Lab notes on a nanobody against a liverwort DUF7795 protein

The target was a DUF7795 domain-containing protein from Marchantiales, an order of liverworts; the sequence used may be one domain of it. DUF stands for "domain of unknown function".

Target sequence: MGEIEEAFKLFMDWVVYLNGLHKLGGQILVEFAKKLGAYRRAKKEEAEYFARVAAAAHSQRLSLYLGPGSWLEDTSKALAAKLDSATTRLWIYLNEAHECLNHLAGISKDAIEEHSEHEATRELERFNLSTGDEVCAGADRTTRNGKFQGRLPFSEYSSMMALIYKMLEEDYNMQRKIVEALGLDTPADALTEYCTMWLEQPCIKWYVIDRALSWTQIPEESMS

The binder was a nanobody of 120 residues, numbered sequentially along the chain shown.

Starting binder: QVQLQESGGGLVQAGGSLRLSCAASGSTSNLFMMGWYRQAPGKEREFVAGIKGKINPKYADSVKGRFTISRDNDTVYLQMNSLKPEDTAVYYCAAGPLGDREDPESYDYWGQGTQVTVSS

Predicted structure:
Amino acid sequence: MGEIEEAFKLFMDWVVYLNGLHKLGGQILVEFAKKLGAYRRAKKEEAEYFARVAAAAHSQRLSLYLGPGSWLEDTSKALAAKLDSATTRLWIYLNEAHECLNHLAGISKDAIEEHSEHEATRELERFNLSTGDEVCAGADRTTRNGKFQGRLPFSEYSSMMALIYKMLEEDYNMQRKIVEALGLDTPADALTEYCTMWLEQPCIKWYVIDRALSWTQIPEESMS
Amino acid sequence: QVQLQESGGGLVQAGGSLRLSCAASGSTSNLFMMGWYRQAPGKEREFVAGIKGKINPKYADSVKGRFTISRDNDTVYLQMNSLKPEDTAVYYCAAGPLGDREDPESYDYWGQGTQVTVSS
């Protein structure tokens, strides 16, 4: 496997890693949504209890029927703490995802720099040797059957890395905006939309990812 | 409810090799991070190696180059080569969602440990 093919495989290994992070982040967001619903129900029950206590201010019998309400406040406090924890975990995920994007950019940059140095060296060697024919013999390359494509030009690998990076960066920016918008007052319809956007990843063209995986022989189930 | 079960410990001569395994069972869907810690008699538990996903390992300086952590689904492995008497310890498997691989508080679940003894 050539130098660019090794770099591309490493790049795609980190793409698979980022996908694992993204799935973890999605689970946390869904957890947040469920707990926010439970929190709102707990707060509604507290308000109804308070209204009944106020109405029972002059009735000892009704007060005994209502019972103590302290567990309702403990329940809502516990849910608020879990919502805060979920938000903190989403920010940890975003930091990890951002670091992963930096790794991807670094792999691509290093590959481009190494290629440029190699091309300069080949050009110097061509001048010194005075040989007429140093064309790299192209291996047969085919996309049929999809399992192994043979060697591709450097520009195919570098262009694919740039395309994938851009899609992943846009997806990250969407995720960041979603997390920034989360709070105890997030509307239910907005929260449903955020979960849908996170899970569907509209910025990702999956046929591109699948094609890139086929170039590296990384199993497609690694992205499941 | 996650259970971690270590295996592969034992007695080995200095310079030898052992491979530890740790299988996670139960509700394992959130275990993005798995790792290994060790504790020698009279010492505090110390970080050995941790891995995020399948490809992001980190090692303590004392084991770097000799130990290799790897992961296959919910099973984490520690390949220990060129073992030294100072590697003698109980080795603990740990698992958690995401955090600092070197911070034991980042791991929610711990195994019971497996003894590794390296004779001179």

Every complex and every binding outcome below was computed, not measured.

The site was a helical surface of the target. In the starting model, the binder's Phe32, in CDR1, lay against target residues Tyr17, Gly20, Leu21 and Leu24. From CDR2, Lys52 touched Tyr17 and formed a salt bridge with Glu96, Ile55 sat against Asp13, Trp14 and Tyr17, and Asn56 contacted Trp14 and Tyr17, with a hydrogen bond to the latter. From CDR3, Leu98 reached Leu21 and Glu96. This binder was the first current lead.

Design 1 carried a single CDR2 mutation, Ile55→Tyr. With it, the binder was predicted to end up binding far worse, and the starting binder stayed the current lead. Ile55 had rested against the target's Asp13, Trp14 and Tyr17. For Tyr55 the model gave no reliable placement, so no replacement contacts can be read. Tyrosine is larger than isoleucine and carries a polar hydroxyl, and it may not have suited the space that the compact, nonpolar side chain had filled.

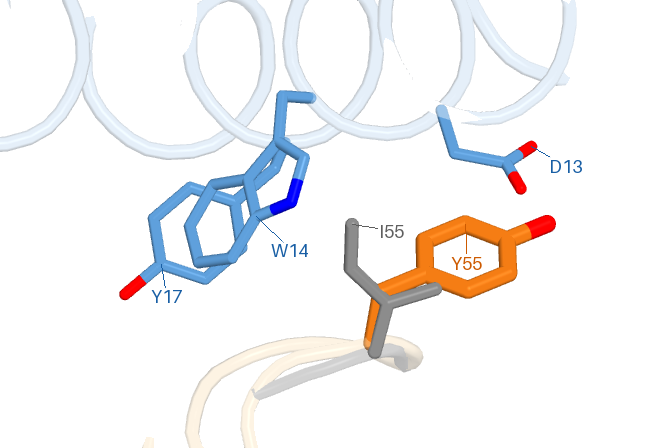
Ile55→Tyr laid onto the earlier design's pose, with the old side chain gray, the new one orange and target residues Asp13, Trp14 and Tyr17 blue. Only one of the repeated predictions is pictured each time, with dashes for its possible hydrogen bonds; the text counts only contacts that most of the models share.

Design 2 changed CDR3 through Leu98→Val. In this variant, predicted recognition of the target was much poorer than in the current lead, which was kept. Leu98 had contacted the target's Leu21 and Glu96; the position of Val98 could not be modeled dependably. Valine is also nonpolar but smaller, so it may have filled the contact less well.

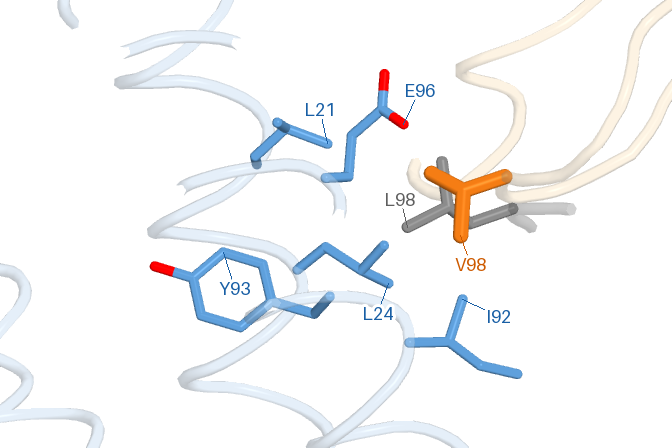
Leu98→Val, shown with target residues Leu21, Leu24, Ile92, Tyr93 and Glu96.

Design 3 carried Phe32→Leu in CDR1. When this mutation was modeled, the complex with the target was strongly destabilized, and the current lead did not change. Leu32 still met the same four target residues as Phe32: Tyr17, Gly20, Leu21 and Leu24. However, the binder shifted on the surface, and its Asn56 lost both its packing against Tyr17 and its hydrogen bond to that residue. Leucine keeps the nonpolar character but lacks the aromatic ring, which may have helped hold the original placement.

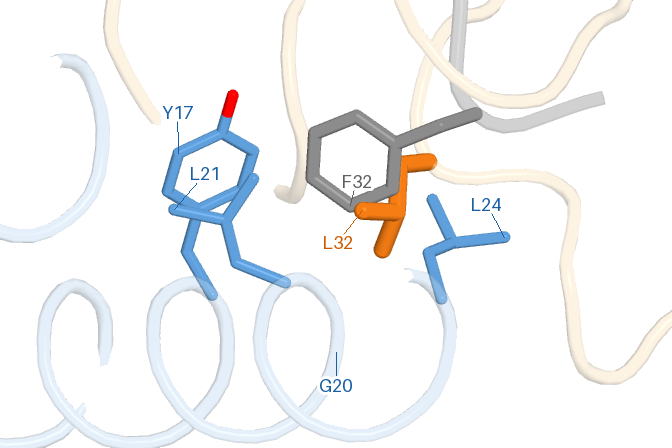
Phe32→Leu beside target residues Tyr17, Gly20, Leu21 and Leu24.

Design 4 combined Ser29→Leu and Phe32→Tyr in CDR1 with Ile55→Leu and Asn56→Ser in CDR2. Its predicted target affinity was far lower than that of the current lead, which stayed in place. Before the change, Ser29 only grazed the target's Gln27, while Phe32, Ile55 and Asn56 made the main contacts described above. None of the four new side chains was placed reliably. Three main contact positions changed at once, so the loss cannot be assigned to any one of them.

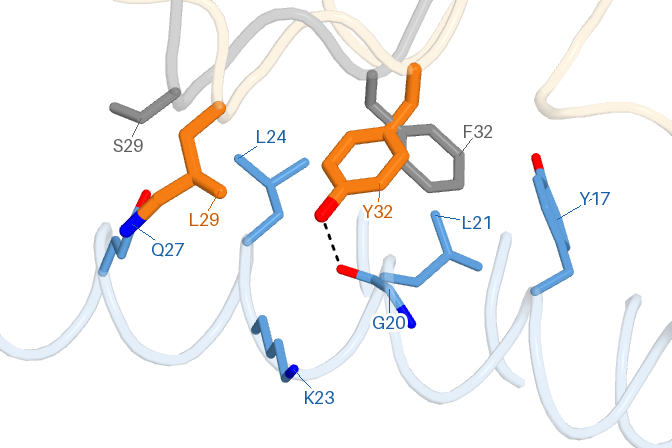
Phe32→Tyr and Ser29→Leu, with target residues Tyr17, Gly20, Leu21, Lys23, Leu24 and Gln27.

Design 5 carried Lys54→His in CDR2. Given this mutation, the model would expect improved binding, and the variant became the current lead. Lys54 had made no lasting contact with the target, whereas His54 settled against Val16 and Tyr17. Histidine has an aromatic ring, which probably suits these neighbors better than lysine's charged chain.

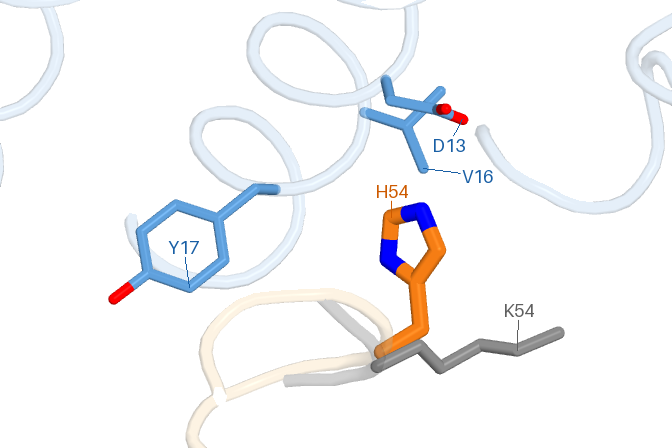
Lys54→His near target residues Asp13, Val16 and Tyr17.

Design 6 took that lead and added Glu102→Asp in CDR3. The mutation probably makes almost no difference to binding, according to the prediction, and it was not carried forward. Neither the old nor the new side chain held a contact with the target. Aspartate is shorter but has the same negative charge, so a small effect away from the interface is unsurprising.

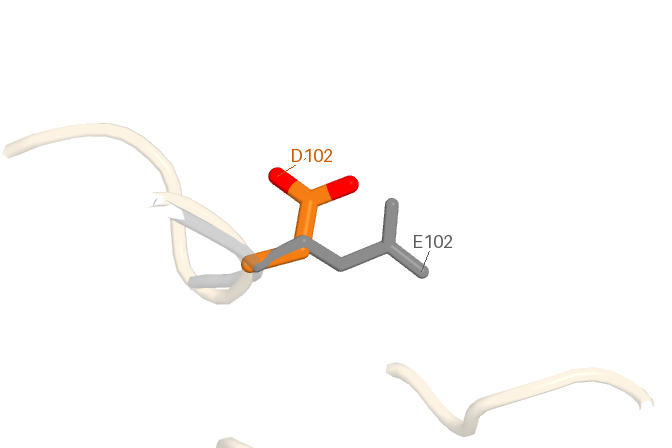
Glu102→Asp, with no target residue close enough to be drawn.

Design 7 tested Pro97→Asp in CDR3. With this mutation, the binder was predicted to bind about as well as before, and the current lead was retained. Pro97 had made only a marginal contact with the target's Leu24. Asp97 sat more firmly against Leu24 and formed a salt bridge with Arg89, a match of opposite charges. At the same time, the neighboring Leu98 lost its contact with Leu21. The gain and the loss may have roughly cancelled.

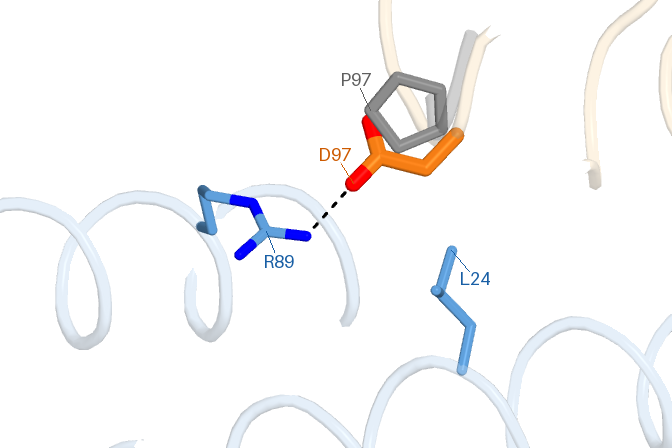
Pro97→Asp with target residues Leu24 and Arg89.

Design 8 combined Phe32→Ile in CDR1, Ile55→Arg in CDR2 and Leu98→Lys in CDR3. Predicted recognition of the target was much poorer than in the current lead, so all three mutations were dropped. In that lead, Phe32 lay against Tyr17, Gly20 and Leu21, Ile55 against Asp13, Trp14 and Tyr17, and Leu98 against Leu21, Leu24, Ile92 and Glu96. No replacement was placed dependably. Putting charged side chains at two largely nonpolar contacts may have contributed, but the separate effects are unknown.

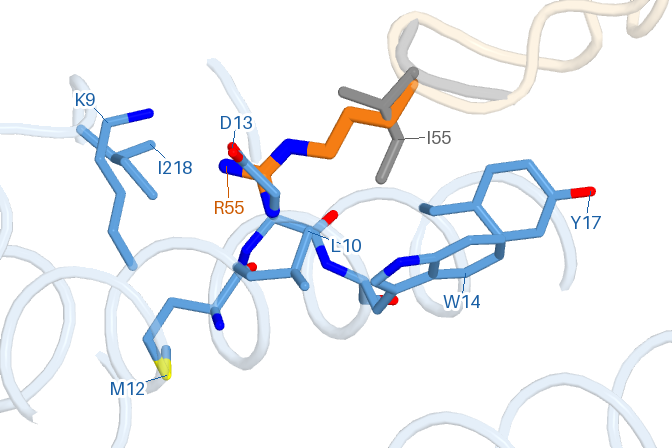
Ile55→Arg laid onto the earlier design's pose, with target residues Lys9, Leu10, Met12, Asp13, Trp14, Tyr17 and Ile218.

Design 9 combined Asn30→Met and Met34→Tyr in CDR1, Pro57→Thr in CDR2 and Pro104→Glu in CDR3. When the four were modeled together, the complex was stabilized, and the variant became the current lead. Asn30 had only skimmed the target's Leu24 and Gln27; Met30 packed against both. Methionine's longer, nonpolar side chain plausibly suits Leu24. Phe32 also gained contact with Leu24, and Lys52 with Glu96. The other three mutated positions did not touch the target before or after. Even so, the gain belongs to the group, since no mutation was tested alone.

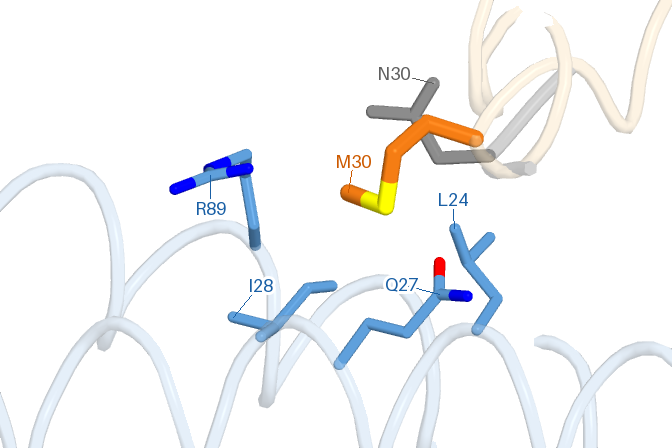
Asn30→Met, shown with target residues Leu24, Gln27, Ile28 and Arg89.

Design 10 changed this lead through Met30→Asn and Phe32→Met in CDR1, plus Lys52→Arg and Asn56→Met in CDR2. Predicted affinity for the target was far lower, and the current lead stood. The mutations replaced Met30 at Leu24 and Gln27, Phe32 at its four-residue patch, Lys52 at Tyr17 and Glu96, and Asn56 at Trp14 and Tyr17. None of the new side chains had a trustworthy position. Arginine keeps lysine's positive charge, but methionine cannot replace asparagine's polar side chain in a hydrogen bond to Tyr17. That may be part of the loss, though the four effects remain mixed.

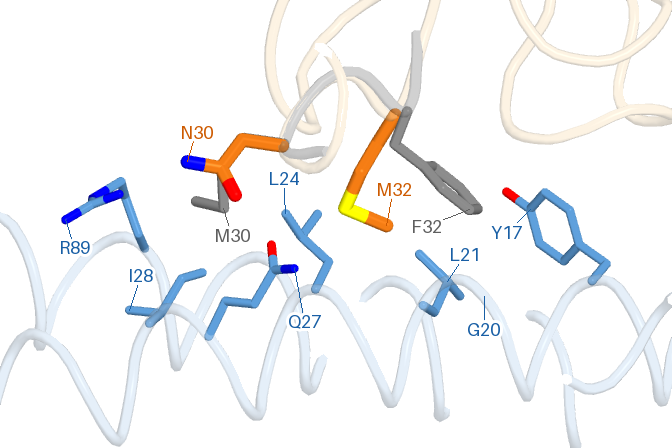
Phe32→Met and Met30→Asn laid onto the earlier design's pose, with target residues Tyr17, Gly20, Leu21, Leu24, Gln27, Ile28 and Arg89.

Design 11 returned to Pro97→Asp, now on the newer lead. The model would again expect essentially unaltered binding, and the mutation was not adopted. The contacts changed as they had before: Asp97 packed against the target's Leu24 and paired with Arg89, while Leu98 gave up Leu21. The same trade-off may explain the same neutral prediction.

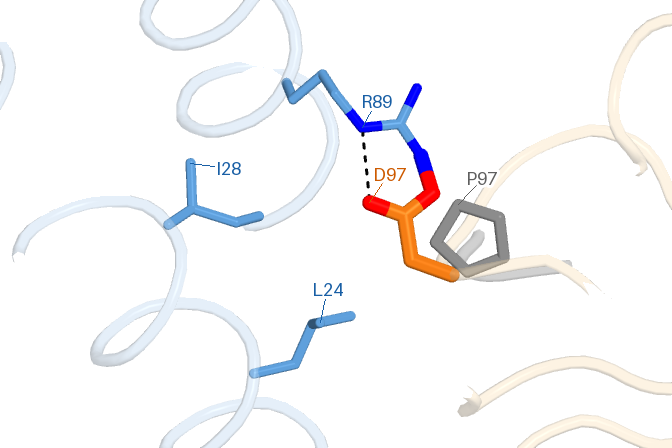
Pro97→Asp on the newer lead, with target residues Leu24, Ile28 and Arg89.

Design 12 combined Met33→Lys in CDR1, Asn56→Tyr and Thr57→Arg in CDR2, and Pro97→Ala in CDR3. Together they probably impair binding severely, by the model's estimate, and the current lead was kept. Met33 and Thr57 had not contacted the target, and Pro97 had met Leu24 only lightly. Asn56 was the substantial contact, touching Trp14 and Tyr17 and hydrogen bonding to Tyr17. No new side chain was placed reliably. Replacing Asn56 with a much bulkier tyrosine may have disturbed that contact, but the combination does not prove it.

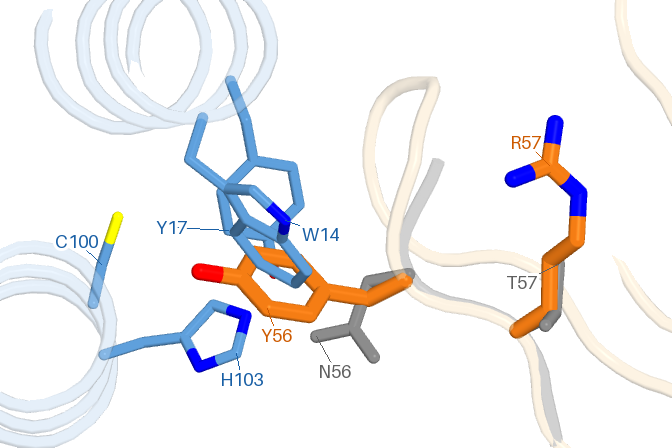
Asn56→Tyr and Thr57→Arg laid onto the earlier design's pose, with target residues Trp14, Tyr17, Cys100 and His103.

Design 13 combined Ser29→Asn in CDR1, Asn56→Met in CDR2 and Gly99→Ser in CDR3. The binder was predicted to end up binding far worse, leaving the current lead unchanged. Ser29 and Gly99 had made only slight contacts, with the target's Gln27 and Glu96 respectively, while Asn56 had the fuller contact with Trp14 and Tyr17. The new side chains could not be located with confidence. Loss of asparagine's polar group is a plausible contributor, but not an isolated cause.

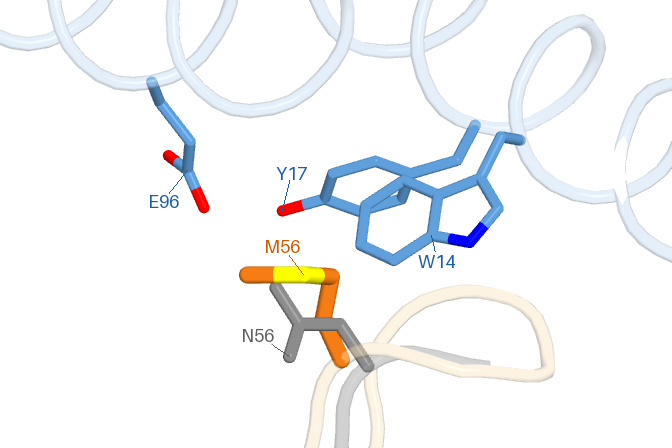
Asn56→Met near target residues Trp14, Tyr17 and Glu96.

Design 14 combined three CDR3 mutations: Pro97→Asp, Leu98→Ile and Asp103→Arg. Predicted recognition of the target improved over the current lead, and all three were carried forward. Asp97 once more contacted Leu24 and formed a salt bridge with Arg89. Ile98 gave up Leu98's contact with Leu21 but kept Leu24, Ile92, Tyr93 and Glu96, and added Arg89. In CDR1, the unchanged Ser29 gained a hydrogen bond to Gln27. Residue 103 touched nothing on the target in either form. Pro97→Asp alone had been neutral on this same lead, so the predicted gain seems to need at least one of the other mutations; which one is unresolved.

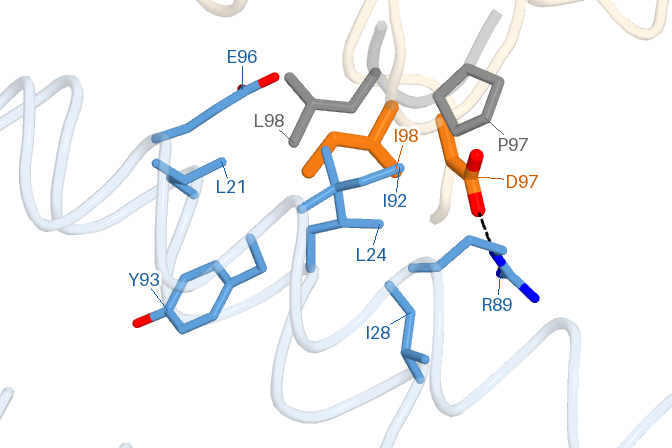
Leu98→Ile and Pro97→Asp, with target residues Leu21, Leu24, Ile28, Arg89, Ile92, Tyr93 and Glu96.

Design 15 combined Phe32→Tyr in CDR1, Gly53→Lys and Asn56→Ser in CDR2, and Asp97→Glu in CDR3. When these were modeled, the complex was strongly destabilized, and the mutations were rejected. Tyr32 gained a hydrogen bond to the backbone of the target's Gly20 but lost Tyr17. Lys53 gained contact with Tyr17, and Glu97 kept both Leu24 and the salt bridge with Arg89. Ser56, however, retained only a faint contact with Trp14 and lost Tyr17 altogether. Elsewhere, Ser29 lost its hydrogen bond to Gln27, and His54 lost Val16 and Tyr17, although Ile98 gained Leu21. Serine's shorter side chain may have weakened the CDR2 contact, but the mutations were not separated.

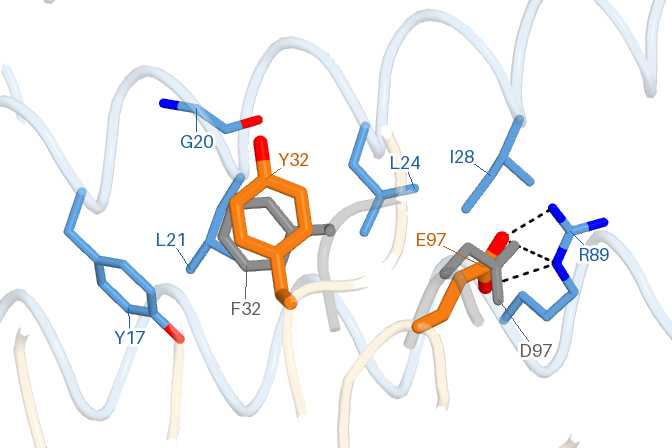
Phe32→Tyr and Asp97→Glu, with target residues Tyr17, Gly20, Leu21, Leu24, Ile28 and Arg89.

Design 14 was therefore the overall best, with predicted binding far better than that of the starting binder. It carried Asn30→Met, Met34→Tyr, Lys54→His, Pro57→Thr, Pro97→Asp, Leu98→Ile, Asp103→Arg and Pro104→Glu. In its final model, His54 also formed a hydrogen bond to the backbone of the target's Asp13.

Final binder: QVQLQESGGGLVQAGGSLRLSCAASGSTSMLFMYGWYRQAPGKEREFVAGIKGHINTKYADSVKGRFTISRDNDTVYLQMNSLKPEDTAVYYCAAGDIGDREREESYDYWGQGTQVTVSS

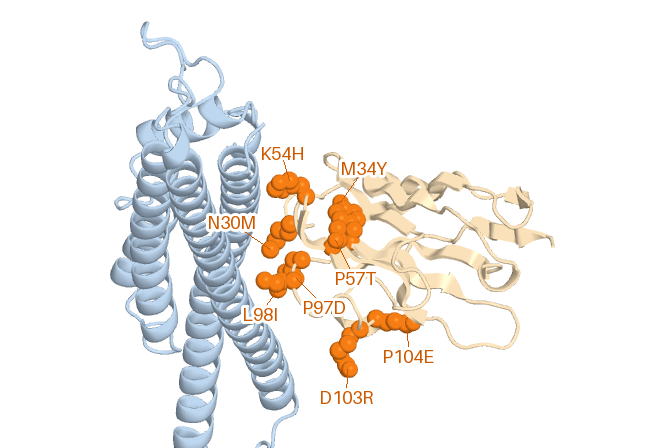
The whole final complex, with the target pale blue, the binder pale orange and the side chains that differ from the start as orange spheres.

For this target, the predictions favor a mostly nonpolar contact surface edged with a few well-matched polar and charged groups. At binder position 32 they favor phenylalanine, facing Tyr17, Gly20, Leu21 and Leu24: leucine alone was far worse, and tyrosine, isoleucine and methionine appeared only in combinations that failed. Position 55 favors isoleucine against Asp13, Trp14 and Tyr17. Tyrosine alone was strongly disfavored there, while leucine and arginine were tried only in losing groups. Position 98 wants a nonpolar side chain of sufficient size. Leucine served well, isoleucine worked alongside Asp97 and Arg103, and valine alone was predicted to be much worse.

Asparagine at 56 is best kept for its contacts with Trp14 and Tyr17; serine, methionine and tyrosine all appeared in failed combinations, so the evidence is consistent but indirect. Lysine at 52 offers a positive charge to Glu96, and its one replacement, arginine, was never isolated. Histidine at 54 has the clearest support of any change, having improved the prediction alone. Methionine at 30 is promising near Leu24 and Gln27, but was favored only as part of a group. Aspartate at 97 can pair with Arg89, yet that salt bridge alone brought no predicted gain.

The main things to avoid are shrinking the nonpolar contacts at 32 and 98, putting a bulky tyrosine at 55, and changing several contact residues at once, which also hides the cause of any loss.